Engineer: The target is a nucleotidyltransferase from Spirosomataceae: MHTRTINIIRNYFRNKPVRKAYIFGSYARNEQSKDSDLDILVDIDSNENVSLFEFGRMLEDLKELLKVDIDLVAEDGLSKHIKPFIDKDKILIYER

The starting antibody Fv, numbered sequentially along each chain, is: VH: EVQLVESGGGLVKPGGSLKLSCAASGFTFSKSHMSWVRQTPEKRLEWVAMINTKGYMIYYPDSVKGRFTISRDNAKNTLYLQMSSLRSEDTAMYYCARLELGKGLDYWGQGTLVTVSS VL: DIQMTQSPASQSASLGESVTITCLASQTIYKYLAWYQQKPGKSPQLLIYAADKLADGVPSRFSGSGSGTKFSFKISSLQAEDFVSYYCQQLNRIPPTFGGGTKLEIK

In silico complex, binder last:
């Protein structure tokens, strides 16, 4: 995972309603291919309003900034079956 | 052309279970968020589930949470809704829909009817 | 949950007239509202998103406006195929709730 990529993500979230952001999946394990999605888990600030439109904008903005496919996942919607596997691999990259 | 075709509806008794399927074509299913929406006999539209592209992020309203399970098989381009502990108020036409986060539900299937009756 | 109050429940009009349908949200949804058309026996179809943007292929006689809690949907120069049902949906918060619908009937 390139330091430049992490810094772009950190700078993007500084003015967003995101408390924490993590990388998980193949990028977190350094197993990504050129066609791999960059998997990002976010903890949305519960005191802020985040619409489906705003969530979609963050997804598209990150795709544009990073030039890769993005999978953006909010922690409050994270499947209980998947959570243990993500918790094993996730790497904290941003914290407010 | 985008196509969504639901199947698996039918008549079931209260307390029963049913699994709906939605076959998708004409778009990259694995890169799309998907939803189930139902329409009651009174013509009210109710959102019942949402799933992200890989199945990691899933939401339900309280009315179905714990009884319904949305899932997807991206290799088969198929969305599923497993329904259990069915009640008479679950009687509805069930639609599979593509969710575009910046727009809403931009494509809908034709629906499959679920009737929960004694 | 955000409640969406859609009015009127039904409306009569003649060909070539204009009609306006209203949705009220129980709290601000900013501009995060969609409008759908549903023909009898068919599934809903997206007409308007983000309160005022036409979906692809939707005729310009359809329009939307509003922000915050009050939203309007207008059909100008009504055509025969427009006498069907319409629904709003808020997409500000989960669950993304719908209005109760409006059935448009020909006089």
């Amino acid at each position: 995972m390139h330091t430049r990529t992490i810094n772009i993500i950190r700078n993007y979230f500084r003015n967003k309603p995101v408390r924490k952001a993590y990388i998980f999946g193949s990028y977190a394990r350094n197993e990504q291919s050129k066609d791999s999605d960059l998997d990002i888990l976010v903890d949305i600030d519960s005191n802020e309003n985040v619409s489906l439109f705003e969530f979609g904008r963050m997804l598209e903005d990150l795709k544009e900034l990073l030039k890769v496919d993005i999978d953006l996942v909010a922690e409050d919607g994270l499947s209980k079956h998947i959570k243990p596997f993500i918790d094993k691999d996730k790497i904290l990259i941003y914290e407010r | 052309e985008v196509q969504l075709v639901e199947s698996g509806g039918g008549l079931v008794k209260p307390g029963g279970s049913l699994k709906l399927s939605c076959a998708a074509s004409g778009f990259t299913f694995s890169k799309s968020h998907m939803s189930w929406v139902r329409q009651t006999p009174e013509k009210r539209l109710e959102w019942v589930a949402m799933i992200n592209t890989k199945g990691y992020m899933i939401y339900y309203p309280d009315s179905v949470k714990g009884r319904f399970t949305i899932s997807r098989d991206n290799a088969k381009n198929t969305l599923y809704l497993q329904m259990s502990s069915l009640r008479s108020e679950d009687t509805a036409m069930y639609y599979c829909a593509r969710l575009e986060l910046g727009k809403g539900l931009d494509y809908w299937g034709q629906g499959t009817l679920v009737t929960v009756s004694s | 949950d955000i409640q969406m109050t859609q009015s009127p429940a039904s409306q009569s009009a003649s060909l070539g007239e204009s009609v306006t349908i209203t949705c009220l949200a129980s709290q601000t949804i900013y501009k995060y509202l969609a409008w759908y058309q549903q023909k009898p026996g068919k599934s809903p179809q997206l007409l308007i998103y983000a309160a005022d943007k036409l979906a692809d292929g939707v005729p310009s006689r359809f329009s939307g406006s509003g922000s915050g809690t009050k939203f309007s949907f207008k059909i100008s120069s009504l055509q025969a195929e427009d006498f069907v049902s319409y629904y709003c949906q808020q997409l500000n918060r989960i669950p993304p709730t719908f209005g109760g619908g409006t059935k448009l009937e020909i006089k």

Analyst: Every structure and outcome here is predicted, and none rests on a binding measurement.

Engineer: The first round is H:H33Y/L:I94Y, with H: marking the heavy chain, L: the light, and target residues left unprefixed. How does it fare?

Analyst: The calculation favors it, and it becomes the baseline. L:Ile94 only grazes target Leu52, whereas L:Tyr94 rests against it, although H:Met50 loses that contact. H:Tyr33 brushes Phe55 and Leu72 as well as Leu59, which histidine already reaches. The larger rings probably cover this hydrophobic surface better, but neither can be credited alone.

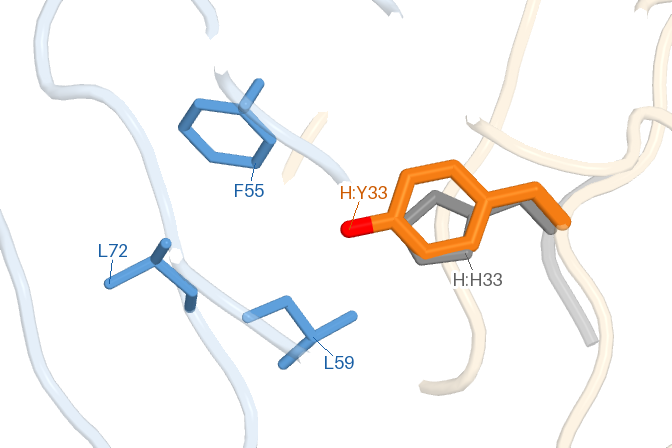
H:H33Y near target Phe55, Leu59 and Leu72, with the old side chain gray, the new one orange and the target blue. Throughout, dashed lines are the polar contacts of just the one model drawn; the text counts only contacts that most of the models share.

Engineer: What about H:Y56W/L:Y30G?

Analyst: It is disfavored. Tryptophan keeps tyrosine's contacts with Phe24 and Ile82 and its backbone hydrogen bond to Ser79, but exchanges nonpolar Val73 for charged Asp39. Glycine gives up L:Tyr30's packing against Asn49. Either change could be responsible.

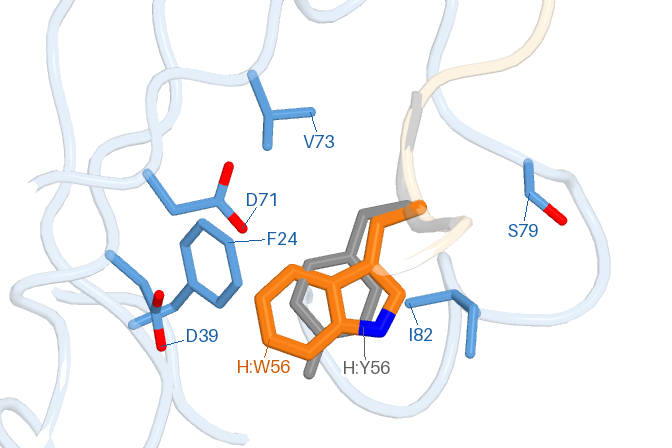
H:Y56W with target Phe24, Asp39, Val73, Ser79 and Ile82.

Engineer: And H:K54E?

Analyst: The calculation strongly disfavors it. H:Lys54, in CDR-H2, forms salt bridges with Asp37 and Asp39. Glutamate loses both and puts a negative charge beside Asp37, presumably turning attraction into repulsion.

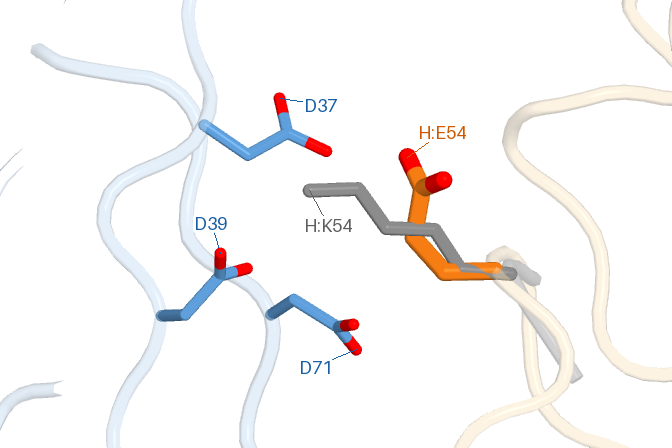
H:K54E beside target Asp37, Asp39 and Asp71.

Engineer: How does H:K103I/L:Y94T do?

Analyst: It is strongly disfavored. Threonine scarcely reaches Leu52, and isoleucine loses H:Lys103's faint contact with Phe53. L:Ala50 and L:Leu91 also come away from Phe53, though H:Leu101 gains Leu52. Poorer coverage of these two hydrophobic residues is a plausible cause.

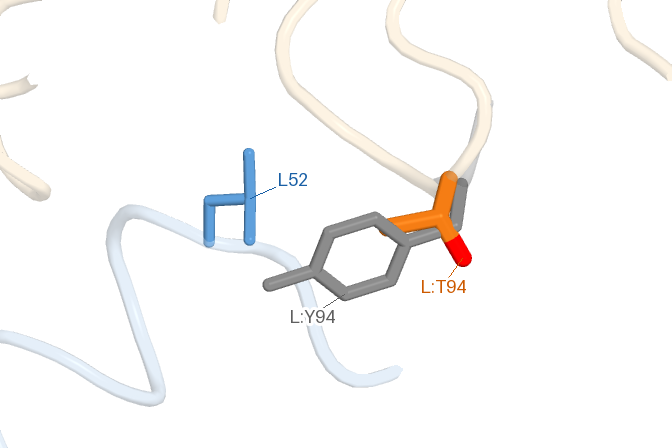
L:Y94T next to target Leu52.

Engineer: What happens with L:N92L/L:R93T?

Analyst: This pair is disfavored by a wide margin. Both original CDR-L3 residues hydrogen-bond to Asn49. Leucine merely lies against Asn49 and Ser51, and threonine hardly touches Asn49. L:Ala50 and L:Leu91 again lose Phe53, so the cost may combine lost hydrogen bonds with lost packing.

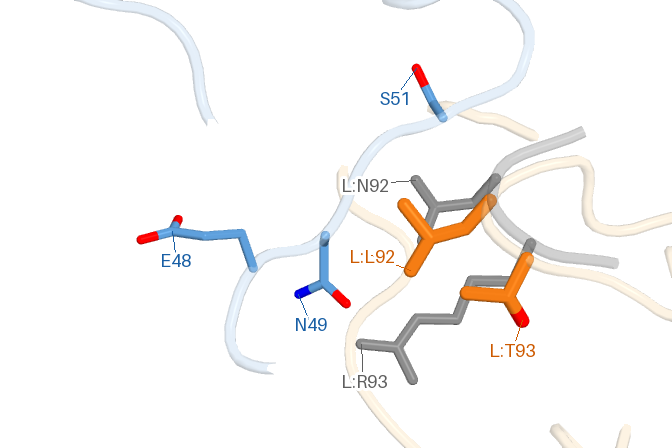
L:N92L/L:R93T with target Glu48, Asn49 and Ser51.

Engineer: And H:G102M?

Analyst: It is favored and joins the baseline. Glycine, in CDR-H3, only skims Leu52 and Phe53. Methionine lies along the target helix, against Phe53, Gly56, Arg57 and Glu60. Gly56 has no side chain, which likely leaves room for this long, flexible, nonpolar one.

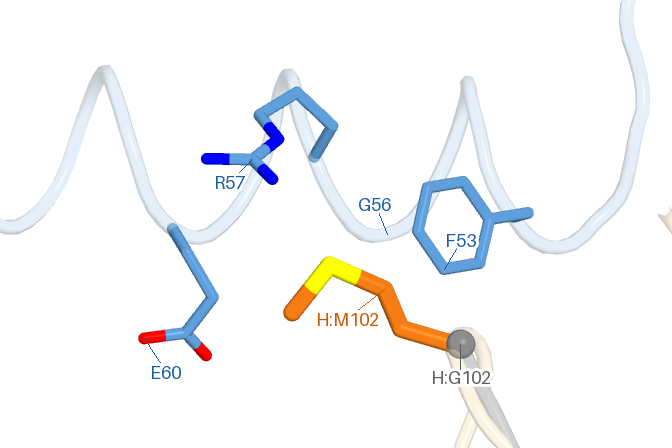
H:G102M along target Phe53, Gly56, Arg57 and Glu60.

Engineer: What does H:G104A/L:P96L do?

Analyst: The calculation favors it, so both mutations are carried forward. Neither glycine nor alanine at H:104 holds a target contact, and L:Leu96 meets Leu52 as proline does. H:Leu99 gains packing against Leu52 while L:Leu91 loses it, and L:Arg93 lets go of Asn49. Repacking around Leu52 may help, but the contacts give no clear explanation.

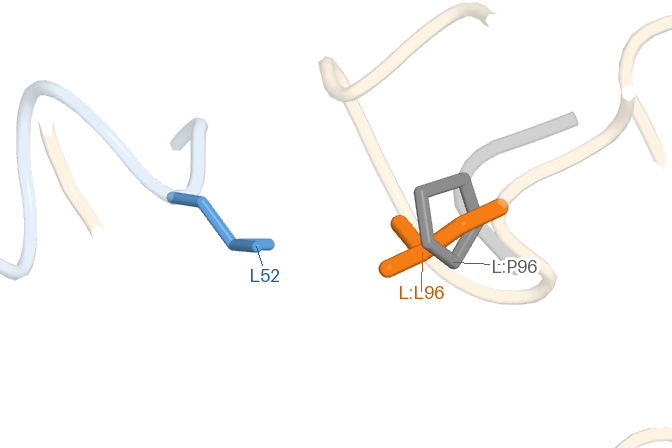
L:P96L beside target Leu52.

Engineer: How about H:N52V/H:M102T?

Analyst: That is heavily disfavored. Valine cannot make H:Asn52's hydrogen bond to Asp71, and threonine reduces methionine's helix packing to a glancing contact with Phe53. Hydrogen bonds from H:Tyr59 to Gly77 and H:Leu101 to Phe53 also disappear, as does L:Tyr94's packing against Leu52. Both mutations may contribute.

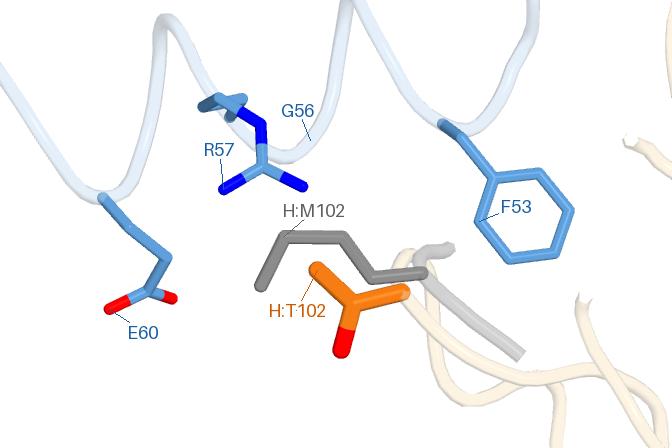
H:M102T with target Phe53, Gly56, Arg57 and Glu60.

Engineer: And H:M102G/L:Y94I?

Analyst: Restoring these starting residues is disfavored. Glycine leaves Gly56 and Arg57 and only grazes Phe53, while isoleucine loses tyrosine's hold on Leu52. L:Arg93 regains its hydrogen bond to Asn49, apparently too little to make up for the lost packing.

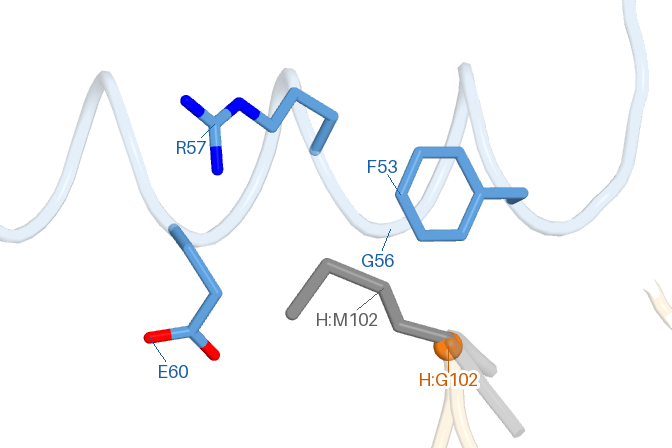
H:M102G near target Phe53, Gly56, Arg57 and Glu60.

Engineer: What comes of H:I58Y/L:R93Y?

Analyst: It comes out about level, so the baseline stays. H:Tyr58 keeps isoleucine's backbone bond to Gly77 and adds packing and a hydrogen bond with Ser79. L:Tyr93 bonds to Asp76, replacing arginine's faint contact with Asn49. Losses elsewhere, including L:Asn92's bond to Asn49, may offset these gains.

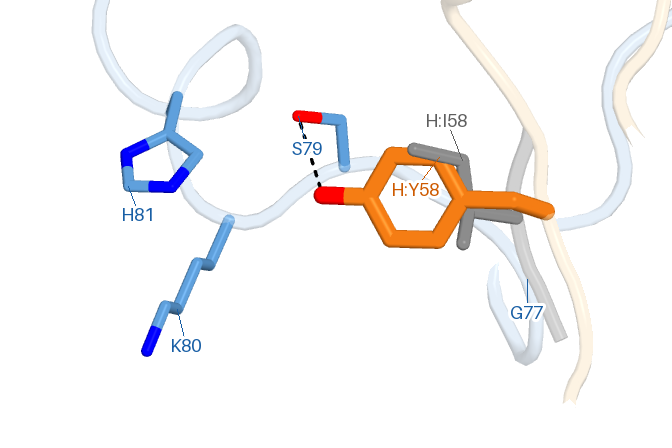
H:I58Y with target Gly77, Ser79, Lys80 and His81.

Engineer: And L:A55L?

Analyst: The calculation is essentially indifferent, and alanine stays. Neither residue at this CDR-L2 position makes lasting contact with the target, which probably explains why.

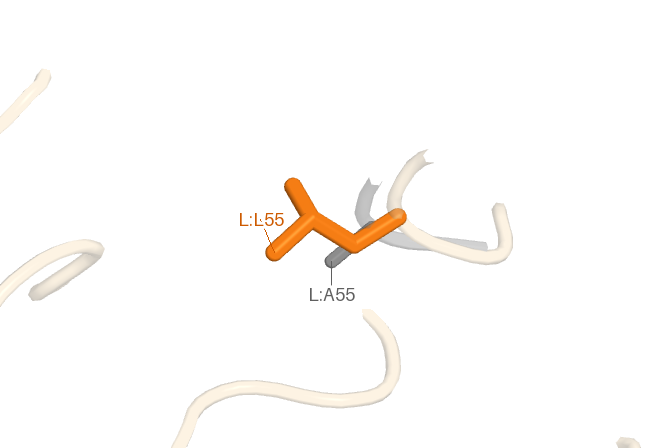
L:A55L, with no target residue near enough to draw.

Engineer: How does H:Y33R/L:Y94L fare?

Analyst: It is disfavored. Of H:Tyr33's light contacts, arginine keeps only Leu59, and its charge may suit that nonpolar patch poorly. Leucine fails to keep L:Tyr94's contact with Leu52, suggesting that reach or shape matters there as well as hydrophobicity.

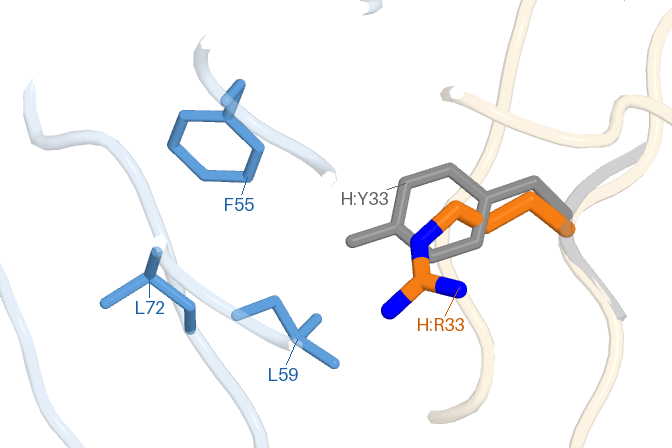
H:Y33R near target Phe55, Leu59 and Leu72.

Engineer: What about H:K31R/H:I58V?

Analyst: There is little difference, and neither is kept. Arginine preserves lysine's salt bridge to Asp69. Valine retains the backbone bond to Gly77 and adds contact with Ser79. These conservative replacements seem to do the same jobs.

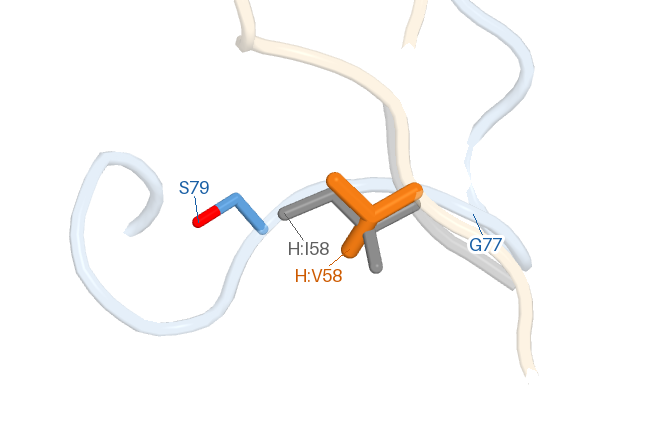
H:I58V beside target Gly77 and Ser79.

Engineer: And H:T53S/H:M102G?

Analyst: The calculation disfavors it. Serine loses threonine's marginal contact with Asp71, while glycine again gives up the helix packing, and H:Leu101 loses its backbone bond to Phe53. Since H:G102M is favored on its own, removing methionine is the likelier cause.

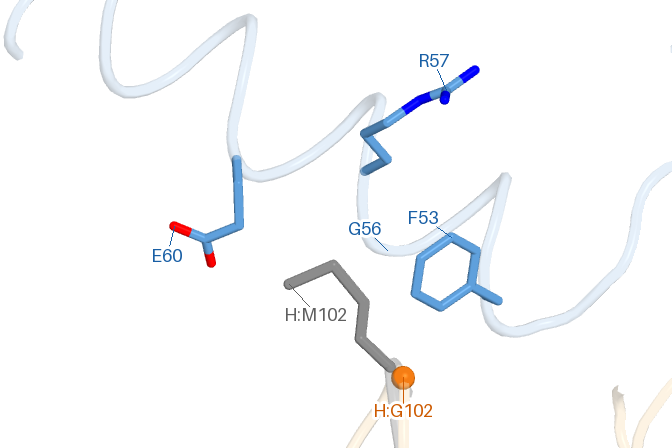
H:M102G with target Phe53, Gly56, Arg57 and Glu60.

Engineer: What happens with H:Y56F/H:Y59H?

Analyst: This round is disfavored. Phenylalanine keeps Phe24, Ile82 and the backbone bond to Ser79 but loses Val73. Histidine still sits against Asp76 and Gly77, without H:Tyr59's hydrogen bonds to either. Those bonds may be the main loss, though the pair does not isolate them.

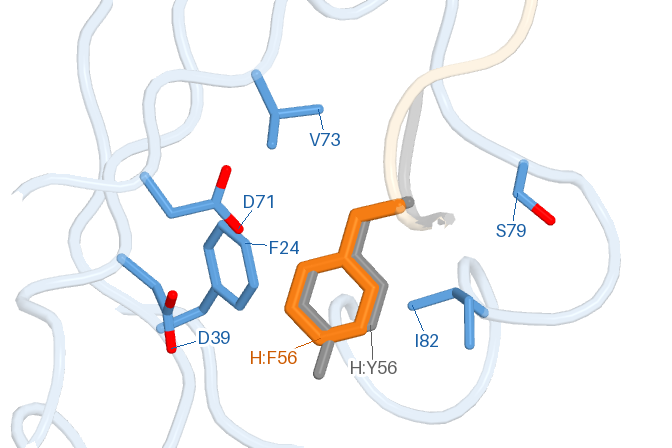
H:Y56F among target Phe24, Val73, Ser79 and Ile82.

Engineer: And H:Y56S?

Analyst: It is neither favored nor disfavored, and the baseline stands. Serine gives up packing against Phe24, Val73 and Ile82, but keeps the backbone bond to Ser79 and gains a hydrogen bond to Asp71. That bond may compensate, so an aromatic ring appears optional here.

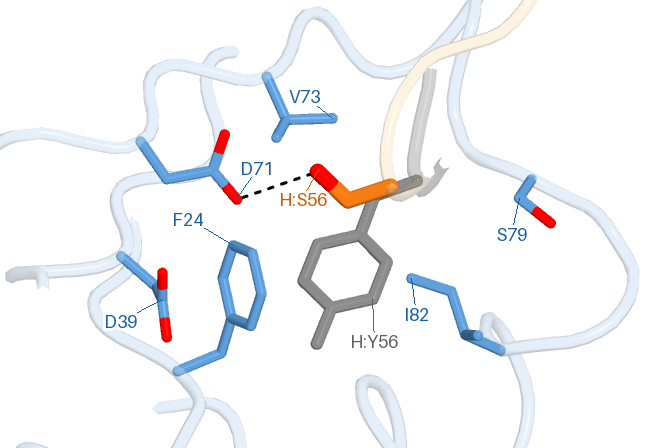
H:Y56S with target Phe24, Asp71, Val73, Ser79 and Ile82.

Engineer: Which design is best overall?

Analyst: The one carrying H:H33Y/H:G102M/H:G104A/L:I94Y/L:P96L. The calculation strongly favors it over the start, and its interface is predicted with confidence: VH: EVQLVESGGGLVKPGGSLKLSCAASGFTFSKSYMSWVRQTPEKRLEWVAMINTKGYMIYYPDSVKGRFTISRDNAKNTLYLQMSSLRSEDTAMYYCARLELMKALDYWGQGTLVTVSS VL: DIQMTQSPASQSASLGESVTITCLASQTIYKYLAWYQQKPGKSPQLLIYAADKLADGVPSRFSGSGSGTKFSFKISSLQAEDFVSYYCQQLNRYPLTFGGGTKLEIK

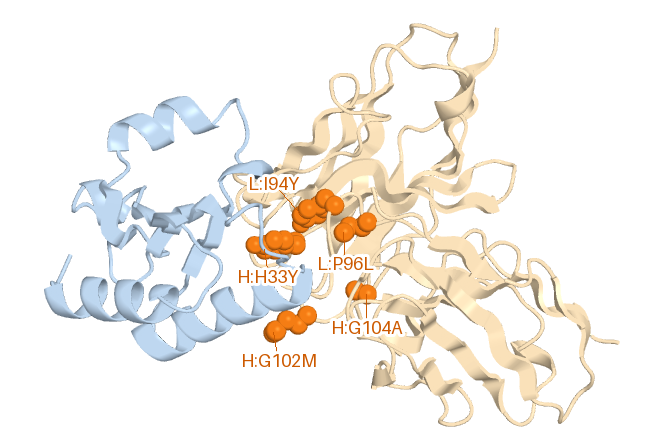
The final complex, with the target pale blue, the binder pale orange and the side chains that differ from the start as orange spheres.

Engineer: What does this target want from a binder?

Analyst: The predictions favor nonpolar coverage of the helix bearing Leu52 and Phe53. The clearest case is a long side chain, methionine, at H:102. Paired mutations also support L:Tyr94 and L:Leu96 around Leu52, and H:Tyr33 near Leu59.

At the target's acidic residues, they favor a positive charge at H:54. Lysine or arginine serves at H:31, and the hydrogen-bond donors H:Asn52 and H:Tyr59 appear worth keeping. H:56 and H:58 bond through their backbones and tolerate some variety. H:Met57, against Phe55 and Val73, and L:Tyr32, against Phe53 and Glu54, also carry the modelled interface but are untested.

The predictions argue against a negative charge at H:54 or a short side chain at H:102 and, less directly, against shrinking L:Tyr94 or replacing L:Asn92 and L:Arg93 together with residues that lose their hydrogen bonds.